# A Minibinder for a Nitroreductase-Family Deazaflavin-Dependent Oxidoreductase

Target, a nitroreductase family deazaflavin-dependent oxidoreductase (possibly one domain of it): MSQDQFLYLTTTGWKTGRKHEIETWFVEHKKKYYIMSEGRERAHWVQNIIHDPAVSFSVGGKNFAGTGRVVVVDDDGKEEPLVAEIKRLMKSKYRWDSGMIVELAPS

Starting binder, a 63-residue minibinder: NPAESEEERRRRRRERLAALRRMMRILLELEARGMASPEIRELKRMVLRAMQQPDDDDEEEEQ

This is the structural model for those sequences.
Amino acid sequence: MSQDQFLYLTTTGWKTGRKHEIETWFVEHKKKYYIMSEGRERAHWVQNIIHDPAVSFSVGGKNFAGTGRVVVVDDDGKEEPLVAEIKRLMKSKYRWDSGMIVELAPS
Amino acid sequence: NPAESEEERRRRRRERLAALRRMMRILLELEARGMASPEIRELKRMVLRAMQQPDDDDEEEEQ
């Protein structure tokens, strides 16, 4: 069963300038893509995004340049509705809602 | 031959990712058939962790 269940994310190592690619689950929401880091903020690819948000990614045979952003729910709760919706979509698609949410916005 | 070594590395990575994708598809199918369990969830976590590992040959130090 071949399907568009996976996204390929390329980040740039901020010290070395080298490209690194991972494969991961994703959901689409309002023209953006959302992935979950199993290693949360400790994952090197997450740290690369924090230091250099410029990314590229491929999904469904389409290639994008864009910006990565860690999505957190802080004291003011502004991101709470987004986080809840992404978790709902991930749970529906992969039966999974655990991990740090990272937003990939096409430029 | 450095080009051959790099090509072998890319091939091994593609094969590893293909195997991880097959494993994940099986796990998702078992859950769809009502066989979800803590053991399957743990296997899914392990597979997802492995999918999210970049190449090791160009390790970066982000400190």

The site combines charge with aromatic surface. The target's strand from Arg18 to Thr24 runs through its middle, with acidic Glu21 and Glu23 beside Ile22. Phe6 and Tyr8 lie near one part of the binder's first helix; Trp25, Tyr94, Arg95 and Trp96 lie near the end of that helix and the start of the second. Glu38 faces the second helix, while Lys15, His20 and His44 meet the binder's C-terminal tail.

In the starting design, helix 1 places Arg13 against Glu21 and Arg21 against Glu23. Helix 2 pairs Arg49 with Glu38, and its Met51 and Gln52 hydrogen-bond along the target's strands. Everything here, structures and effects alike, is computed; no binding has been measured.

## Arg13Trp + Arg21Glu + Glu62Ala

Versus the parent sequence, Arg13Trp + Arg21Glu + Glu62Ala is predicted to bind better, and all three replacements are carried forward. On helix 1, Arg13 gives up its salt bridge to the target's Glu21, and Trp13 lies against Glu21 and Ile22 instead. Glu21 of the binder keeps the old arginine's hydrogen bond to Tyr8 but now sits near the like-charged Glu23. In the tail, Ala62 meets His44. The binder's Arg10 picks up a salt bridge to the target's Glu21, which may offset the charge pairing lost at 13.

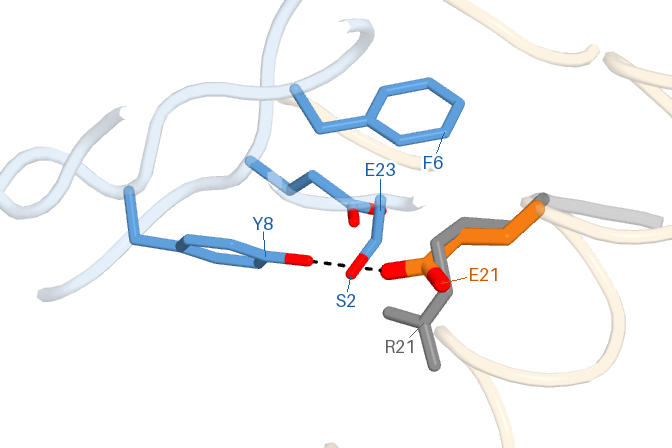
Arg21Glu in close-up, with the old side chain gray, the new one orange, and the target's Ser2, Phe6, Tyr8 and Glu23 blue. In every panel, a dashed line is a polar contact in that particular model; the text goes by what most predictions agree on, which may be fewer bonds.

## Glu31Gln + Arg45Tyr + Asp55Thr + Asp56Phe

The variant with Glu31Gln + Arg45Tyr + Asp55Thr + Asp56Phe probably binds the target worse, so the parent sequence stands. At the end of helix 1, Gln31 still touches Arg95 and adds a hydrogen bond from its own backbone. Thr55 keeps its hydrogen bonds to the backbone of the target's Glu21. Phe56 loses Asp56's hydrogen bond to His20 but contacts Arg18 and His20. On helix 2, Tyr45 keeps Trp96 but loses Arg45's salt bridge to Glu38. An uncharged tyrosine cannot replace that pairing, a likely part of the cost.

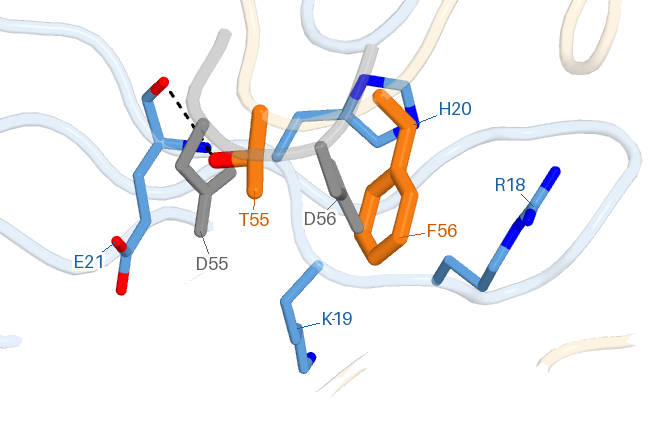
Close-up of Asp55Thr and Asp56Phe beside the target's Arg18, Lys19, His20 and Glu21.

## Trp13Asn + Arg49His + Met51Asn

With Trp13Asn + Arg49His + Met51Asn, the binder is expected to associate less readily than the parent sequence, and none of the three is kept. Asn13 hydrogen-bonds to the backbone of Glu21 but loses Ile22. His49 gains a hydrogen bond to Glu38, which Arg49 had only grazed. Asn51 keeps the backbone pairing with Glu23 and adds a side-chain hydrogen bond there, yet loses Phe6. Polar asparagine suits Ile22 and Phe6 poorly, which may outweigh the new hydrogen bonds.

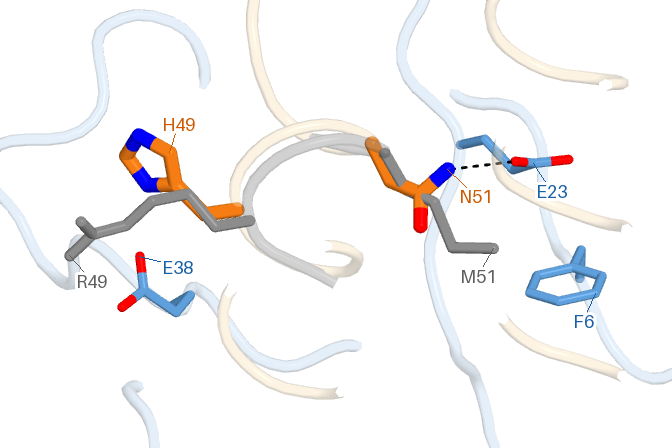
Close-up of Met51Asn and Arg49His, with the target's Phe6, Glu23 and Glu38.

## Glu31Asp + Gln53Glu

Glu31Asp + Gln53Glu is predicted to weaken affinity for the target greatly; the parent sequence is unchanged. Both replacements look mild. Asp31 keeps its acid and still meets Arg95, while Glu53, just after helix 2, stays at the fringe of Glu21 and Ile22 as Gln53 did. The contacts do not explain so large a loss.

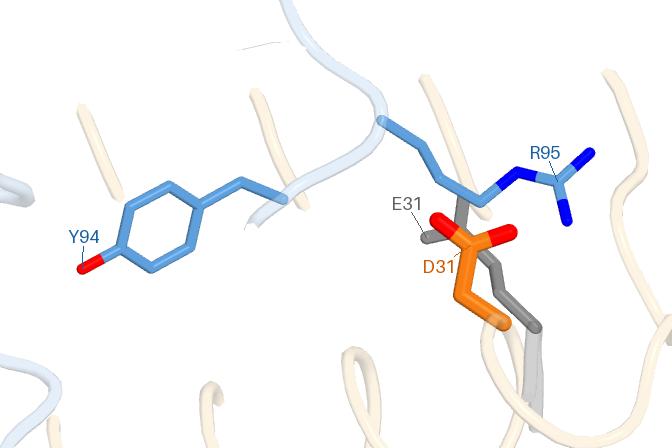
Close-up of Glu31Asp near the target's Tyr94 and Arg95.

## Arg10Asn + Leu28Ile + Leu48Phe

My read on Arg10Asn + Leu28Ile + Leu48Phe is a probable, large loss in affinity, and the parent sequence carries on. The model offers no reliable placement for this variant, so its new contacts cannot be described. In the parent, Arg10 forms a salt bridge with the target's Glu21, Leu28 lies at the edge of Gln5 and Tyr94, and Leu48 on helix 2 rests against Trp25. Asparagine cannot supply arginine's charge, which may contribute, but the three effects cannot be separated.

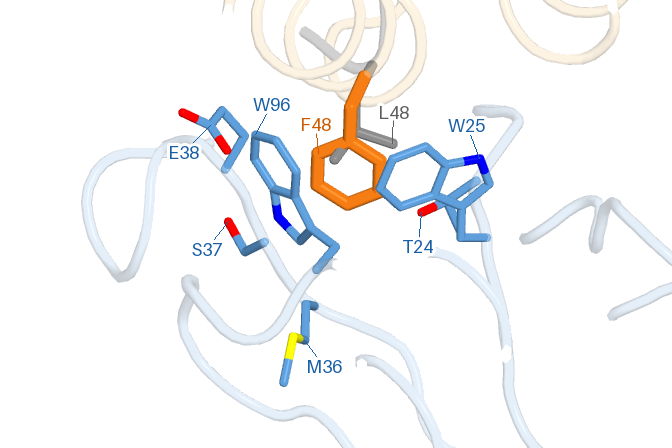
Close-up of Leu48Phe, the variant laid onto the earlier design's pose, with the target's Thr24, Trp25, Met36, Ser37, Glu38 and Trp96.

## Arg25Phe + Asp56Val

Versus the parent sequence, Arg25Phe + Asp56Val is predicted to bind better, and both replacements join it. On helix 1, Arg25 had only skirted Ser2 and Phe6; Phe25 makes fuller contact with Met1, Gln5 and Phe6. In the tail, Val56 still meets His20, now with a hydrogen bond from its own backbone in place of Asp56's. An aromatic side chain suits the neighborhood of Phe6, a plausible source of the gain, though the pair was tested together.

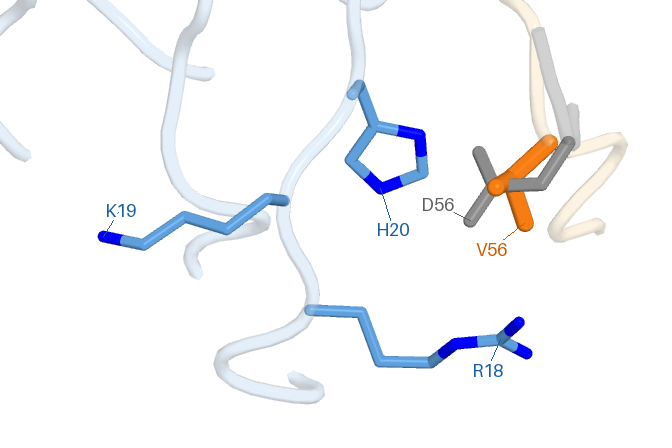
Close-up of Asp56Val beside the target's Arg18, Lys19 and His20.

## Ala36Pro + Lys44Tyr

The Ala36Pro + Lys44Tyr variant binds the target worse, probably, and is not adopted. Position 36, in the loop between the helices, has no steady target contact before or after. On helix 2, Tyr44 keeps Trp25, Trp96 and the hydrogen bond to the backbone of Tyr94, and adds contact with Tyr94 itself. The local contacts therefore do not explain the loss. Farther off, the binder's Glu21 loses its hydrogen bond to Tyr8.

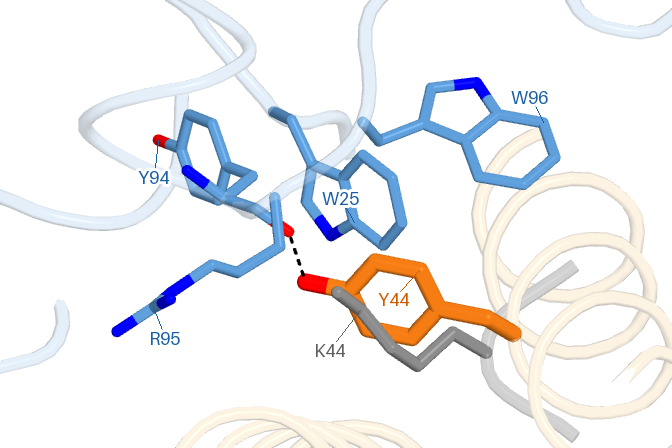
Close-up of Lys44Tyr among the target's Trp25, Tyr94, Arg95 and Trp96.

## Leu17Tyr + Glu31His + Glu61Lys

With Leu17Tyr + Glu31His + Glu61Lys, the binder is modelled as associating less readily than the parent sequence, which remains in place. Tyr17 extends Leu17's contact with Glu23 to Tyr8 and Glu21, adding a hydrogen bond to Glu21. His31 still meets Arg95. In the tail, Glu61 had hydrogen-bonded to Thr16 and the backbone of Trp14; Lys61 only brushes His20 and His44. Trp13 also loses Glu21 and Ile22, and Arg10 its salt bridge. Losing that hydrophobic and charged contact may cost more than Tyr17 adds.

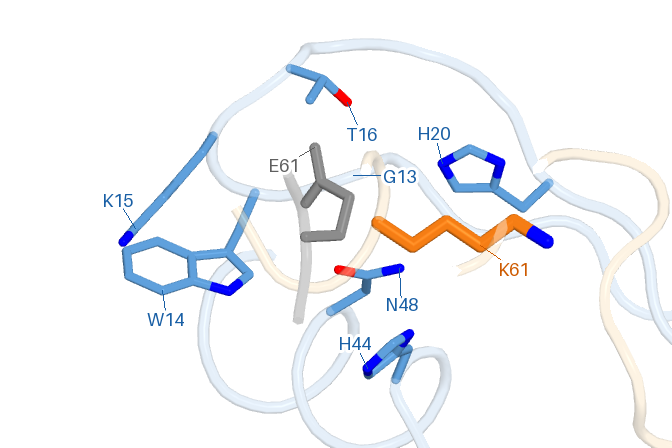
Close-up of Glu61Lys near the target's Gly13, Trp14, Lys15, Thr16, His20, His44 and Asn48.

## Leu28Tyr + Gln53Arg + Pro54Ser + Glu61Thr

Leu28Tyr + Gln53Arg + Pro54Ser + Glu61Thr is predicted to improve affinity for the target, and all four replacements enter the parent sequence. Tyr28 turns Leu28's marginal contact into hydrogen bonds with Gln5 and Trp25. Arg53 stays at the fringe of Glu21 and Ile22. Ser54 hydrogen-bonds to His20, which Pro54 had only skimmed. Thr61 reaches nothing on the target, giving up all of Glu61's contacts. Elsewhere, Glu59 forms a salt bridge with Arg18 and Asp57 a hydrogen bond with His44. The new polar contacts may more than repay the loss at 61.

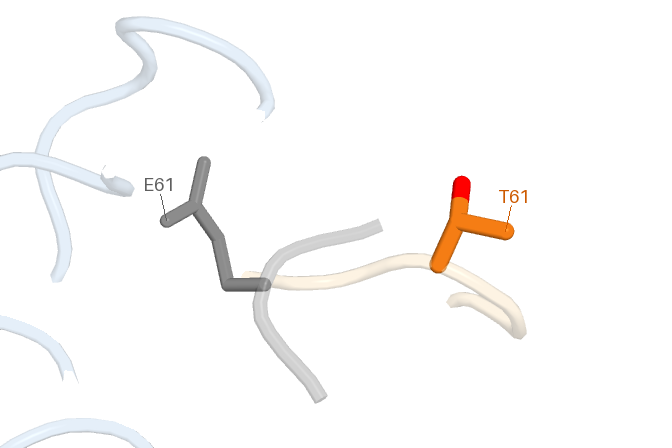
Close-up of Glu61Thr, the old binder laid onto the new pose, with no target residue close enough to be drawn.

## Glu21Met + Ala36Met + Leu48Lys + Ala62Ser

My read on Glu21Met + Ala36Met + Leu48Lys + Ala62Ser is probably a large loss in affinity, leaving the parent sequence as it was. The modelled pose is too uncertain to interpret. Before the change, the binder's Glu21 hydrogen-bonds to Tyr8 and Leu48 lies against Trp25, while Ala36 only skirts Arg95 and Ala62 has no steady contact. Methionine cannot replace glutamate's charge or its hydrogen bond to Tyr8, which may matter, but the set does not isolate it.

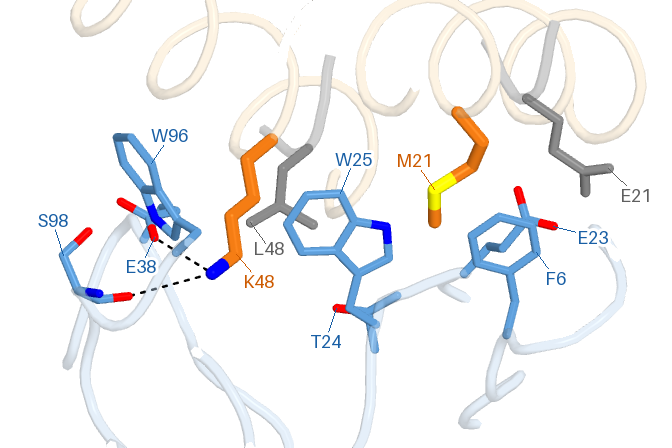
Close-up of Glu21Met and Leu48Lys, with the target's Phe6, Glu23, Thr24, Trp25, Glu38, Trp96 and Ser98.

## Glu31Ala + Leu48Ala + Asp55Ser + Gln63Val

Versus the parent sequence, Glu31Ala + Leu48Ala + Asp55Ser + Gln63Val is predicted to bind far worse, so nothing changes. Again no dependable pose emerges. The parent has a salt bridge from Glu31 to Arg95, Leu48 against Trp25, Asp55 hydrogen-bonded to the backbone of Glu21, and Gln63 against His44. Alanine at 31 removes the charge that pairs with Arg95, one likely contributor among four replacements.

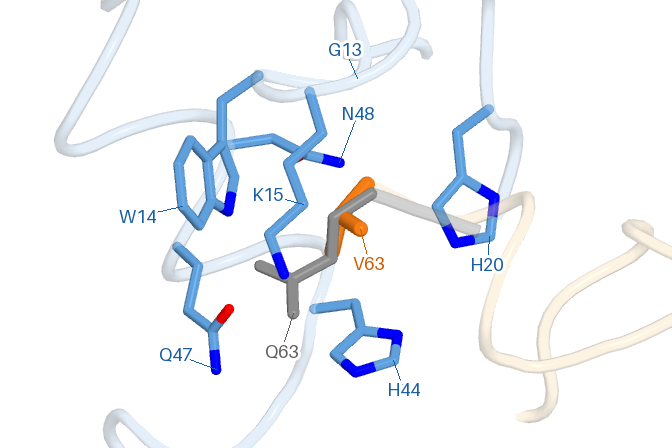
Close-up of Gln63Val near the target's Gly13, Trp14, Lys15, His20, His44, Gln47 and Asn48.

## Glu21Lys + Tyr28Glu + Ala36Gly + Ala62Val

The Glu21Lys + Tyr28Glu + Ala36Gly + Ala62Val variant binds the target worse, probably, and is set aside. Lys21 gains a salt bridge to Glu23 but loses the hydrogen bond to Tyr8. Glu28 loses Gln5 and only grazes Trp25. Gly36 has no steady contact, and Val62 merely approaches Lys15 and Thr16. Met24 and Phe25 both let go of Phe6. That lost hydrophobic contact may outweigh the new salt bridge.

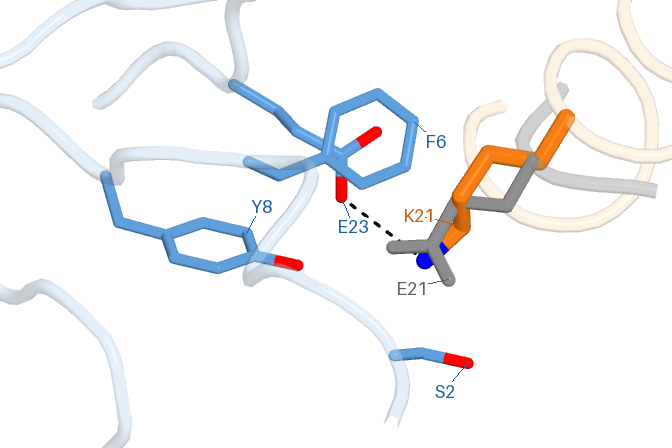
Close-up of Glu21Lys beside the target's Ser2, Phe6, Tyr8 and Glu23.

## Glu29Ala + Ile40Val + Asp55Tyr

With Glu29Ala + Ile40Val + Asp55Tyr, the binder is expected to associate far less readily than the parent sequence, which is retained. Glu29 and Ile40 have no steady target contact. Asp55, in the tail, hydrogen-bonds to the backbone of Glu21 through both its backbone and its side chain. The variant's placement is too unsure to show what Tyr55 does. Tyrosine is much larger than aspartate and may fit poorly there, but this remains tentative.

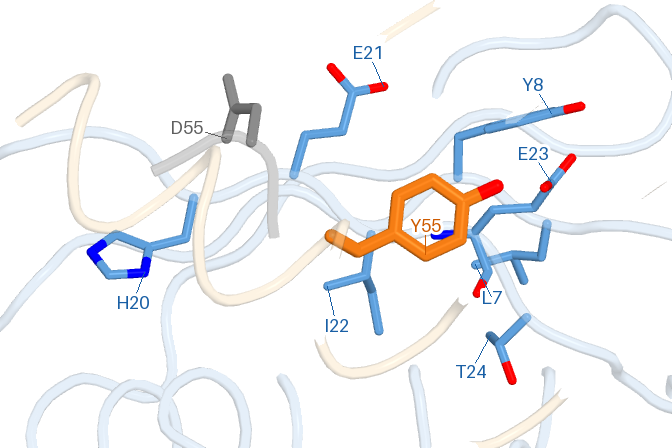
Close-up of Asp55Tyr, the variant laid onto the earlier design's pose, with the target's Leu7, Tyr8, His20, Glu21, Ile22, Glu23 and Thr24.

## Glu21Arg + Tyr28Leu + Val56Asp + Glu59Asp

Glu21Arg + Tyr28Leu + Val56Asp + Glu59Asp is predicted to weaken affinity for the target greatly, and the parent sequence holds. The first three restore starting residues. Arg21 forms a salt bridge with Glu23 and keeps Tyr8; Asp56 gains a salt bridge to Arg18 and a hydrogen bond to His20. Against that, Leu28 meets Tyr94 but loses Gln5 and Trp25, and the shorter Asp59 only nears Arg18. Leucine's side chain cannot form tyrosine's hydrogen bonds, a plausible part of the loss.

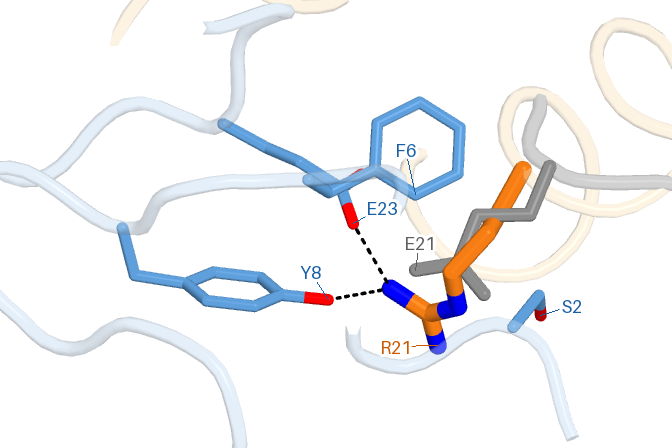
Close-up of Glu21Arg with the target's Ser2, Phe6, Tyr8 and Glu23.

## Glu31Trp + Arg41Ser + Val56Asp + Glu59Trp

My read on Glu31Trp + Arg41Ser + Val56Asp + Glu59Trp is a large loss in affinity, probably, with no change to the parent sequence. Trp31 still meets Arg95 but without the salt bridge. Ser41, at the start of helix 2, loses Arg41's contacts with Trp96 and Ser98. Asp56 touches nothing, and Trp59 trades Arg18 for His20 and His44. Replacing two acids that pair with arginines is a likely cost, although Asp58 takes over at Arg18.

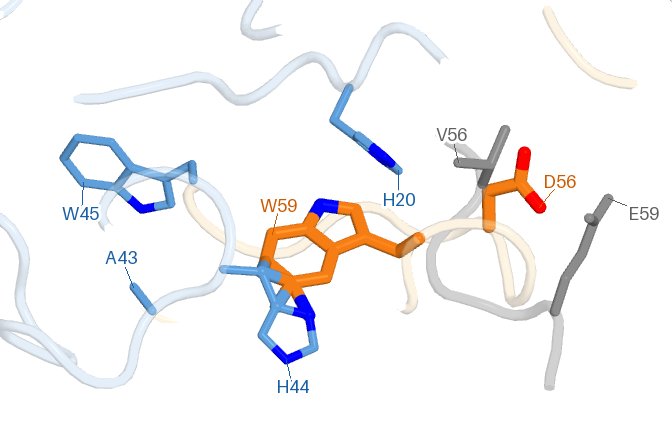
Close-up of Glu59Trp and Val56Asp, the old binder laid onto the new pose, with the target's His20, Ala43, His44 and Trp45.

## Met24Leu + Lys44Met + Ser54Asp + Gln63Asp

Versus the parent sequence, Met24Leu + Lys44Met + Ser54Asp + Gln63Asp is predicted to bind worse and is not carried forward. Leu24 keeps Phe6 and Trp25. Met44 meets Trp96 but loses Trp25 and the hydrogen bond to the backbone of Tyr94. Asp54 swaps its hydrogen bond from His20 to the backbone of Glu21, and Asp63 leaves His44 for Gly13 and Thr16, hydrogen-bonding to the latter. Methionine cannot make Lys44's hydrogen bond, which may be one cost.

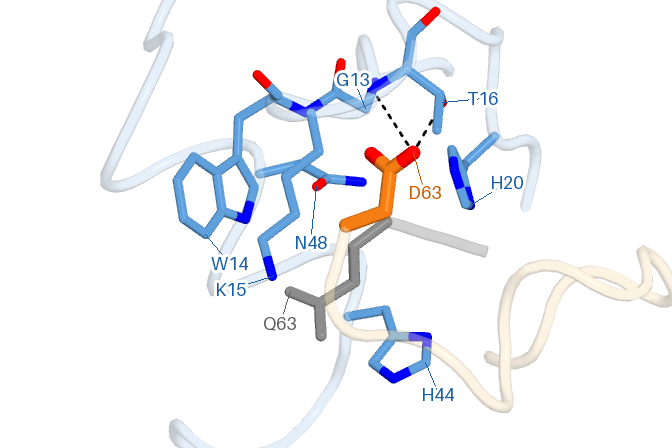
Close-up of Gln63Asp near the target's Gly13, Trp14, Lys15, Thr16, His20, His44 and Asn48.

## The final design

The best design is the parent sequence left by the Leu28Tyr + Gln53Arg + Pro54Ser + Glu61Thr round. It is predicted to bind far better than the starting design, with a confidently modelled interface.

Final binder: NPAESEEERRRRWRERLAALERMMFILYELEARGMASPEIRELKRMVLRAMQRSDVDDEETAQ

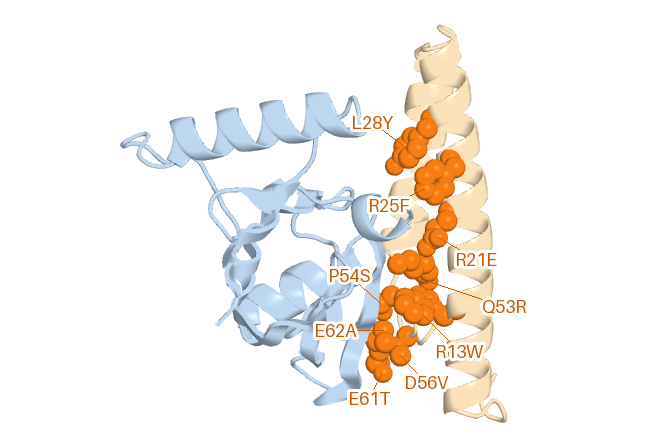
The whole final complex, target pale blue and binder pale orange, with side chains that differ from the start shown as orange spheres.

## What this target wants from a binder

The predictions favor a first helix with aromatic side chains at three positions: Trp13 over Glu21 and Ile22, Phe25 by Phe6, and Tyr28 hydrogen-bonded to Gln5 and Trp25. Position 21 favors glutamate, despite the nearby Glu23. Methionine, lysine and arginine there all appear in weaker variants, even where a salt bridge forms. Position 31 also favors glutamate, facing Arg95; five alternatives fall in losing sets, including the closely similar aspartate.

On helix 2, the safest course is to keep Leu48 against Trp25, since phenylalanine, lysine and alanine all accompany large predicted losses. Lys44 is worth keeping for Tyr94, as are Arg45 and Arg49 for Glu38, and Met51 for Phe6 and Glu23.

In the tail, Asp55 belongs against the backbone of Glu21, with Ser54 and Val56 by His20 and Glu59 paired with Arg18. Position 61 appears more tolerant: threonine there makes no contact, yet belongs to an improved set.

What to avoid is polar substitution at the hydrophobic contacts and loss of acids facing Arg18 and Arg95. Since every round combined replacements, these are preferences of whole sets, not proven effects of single residues.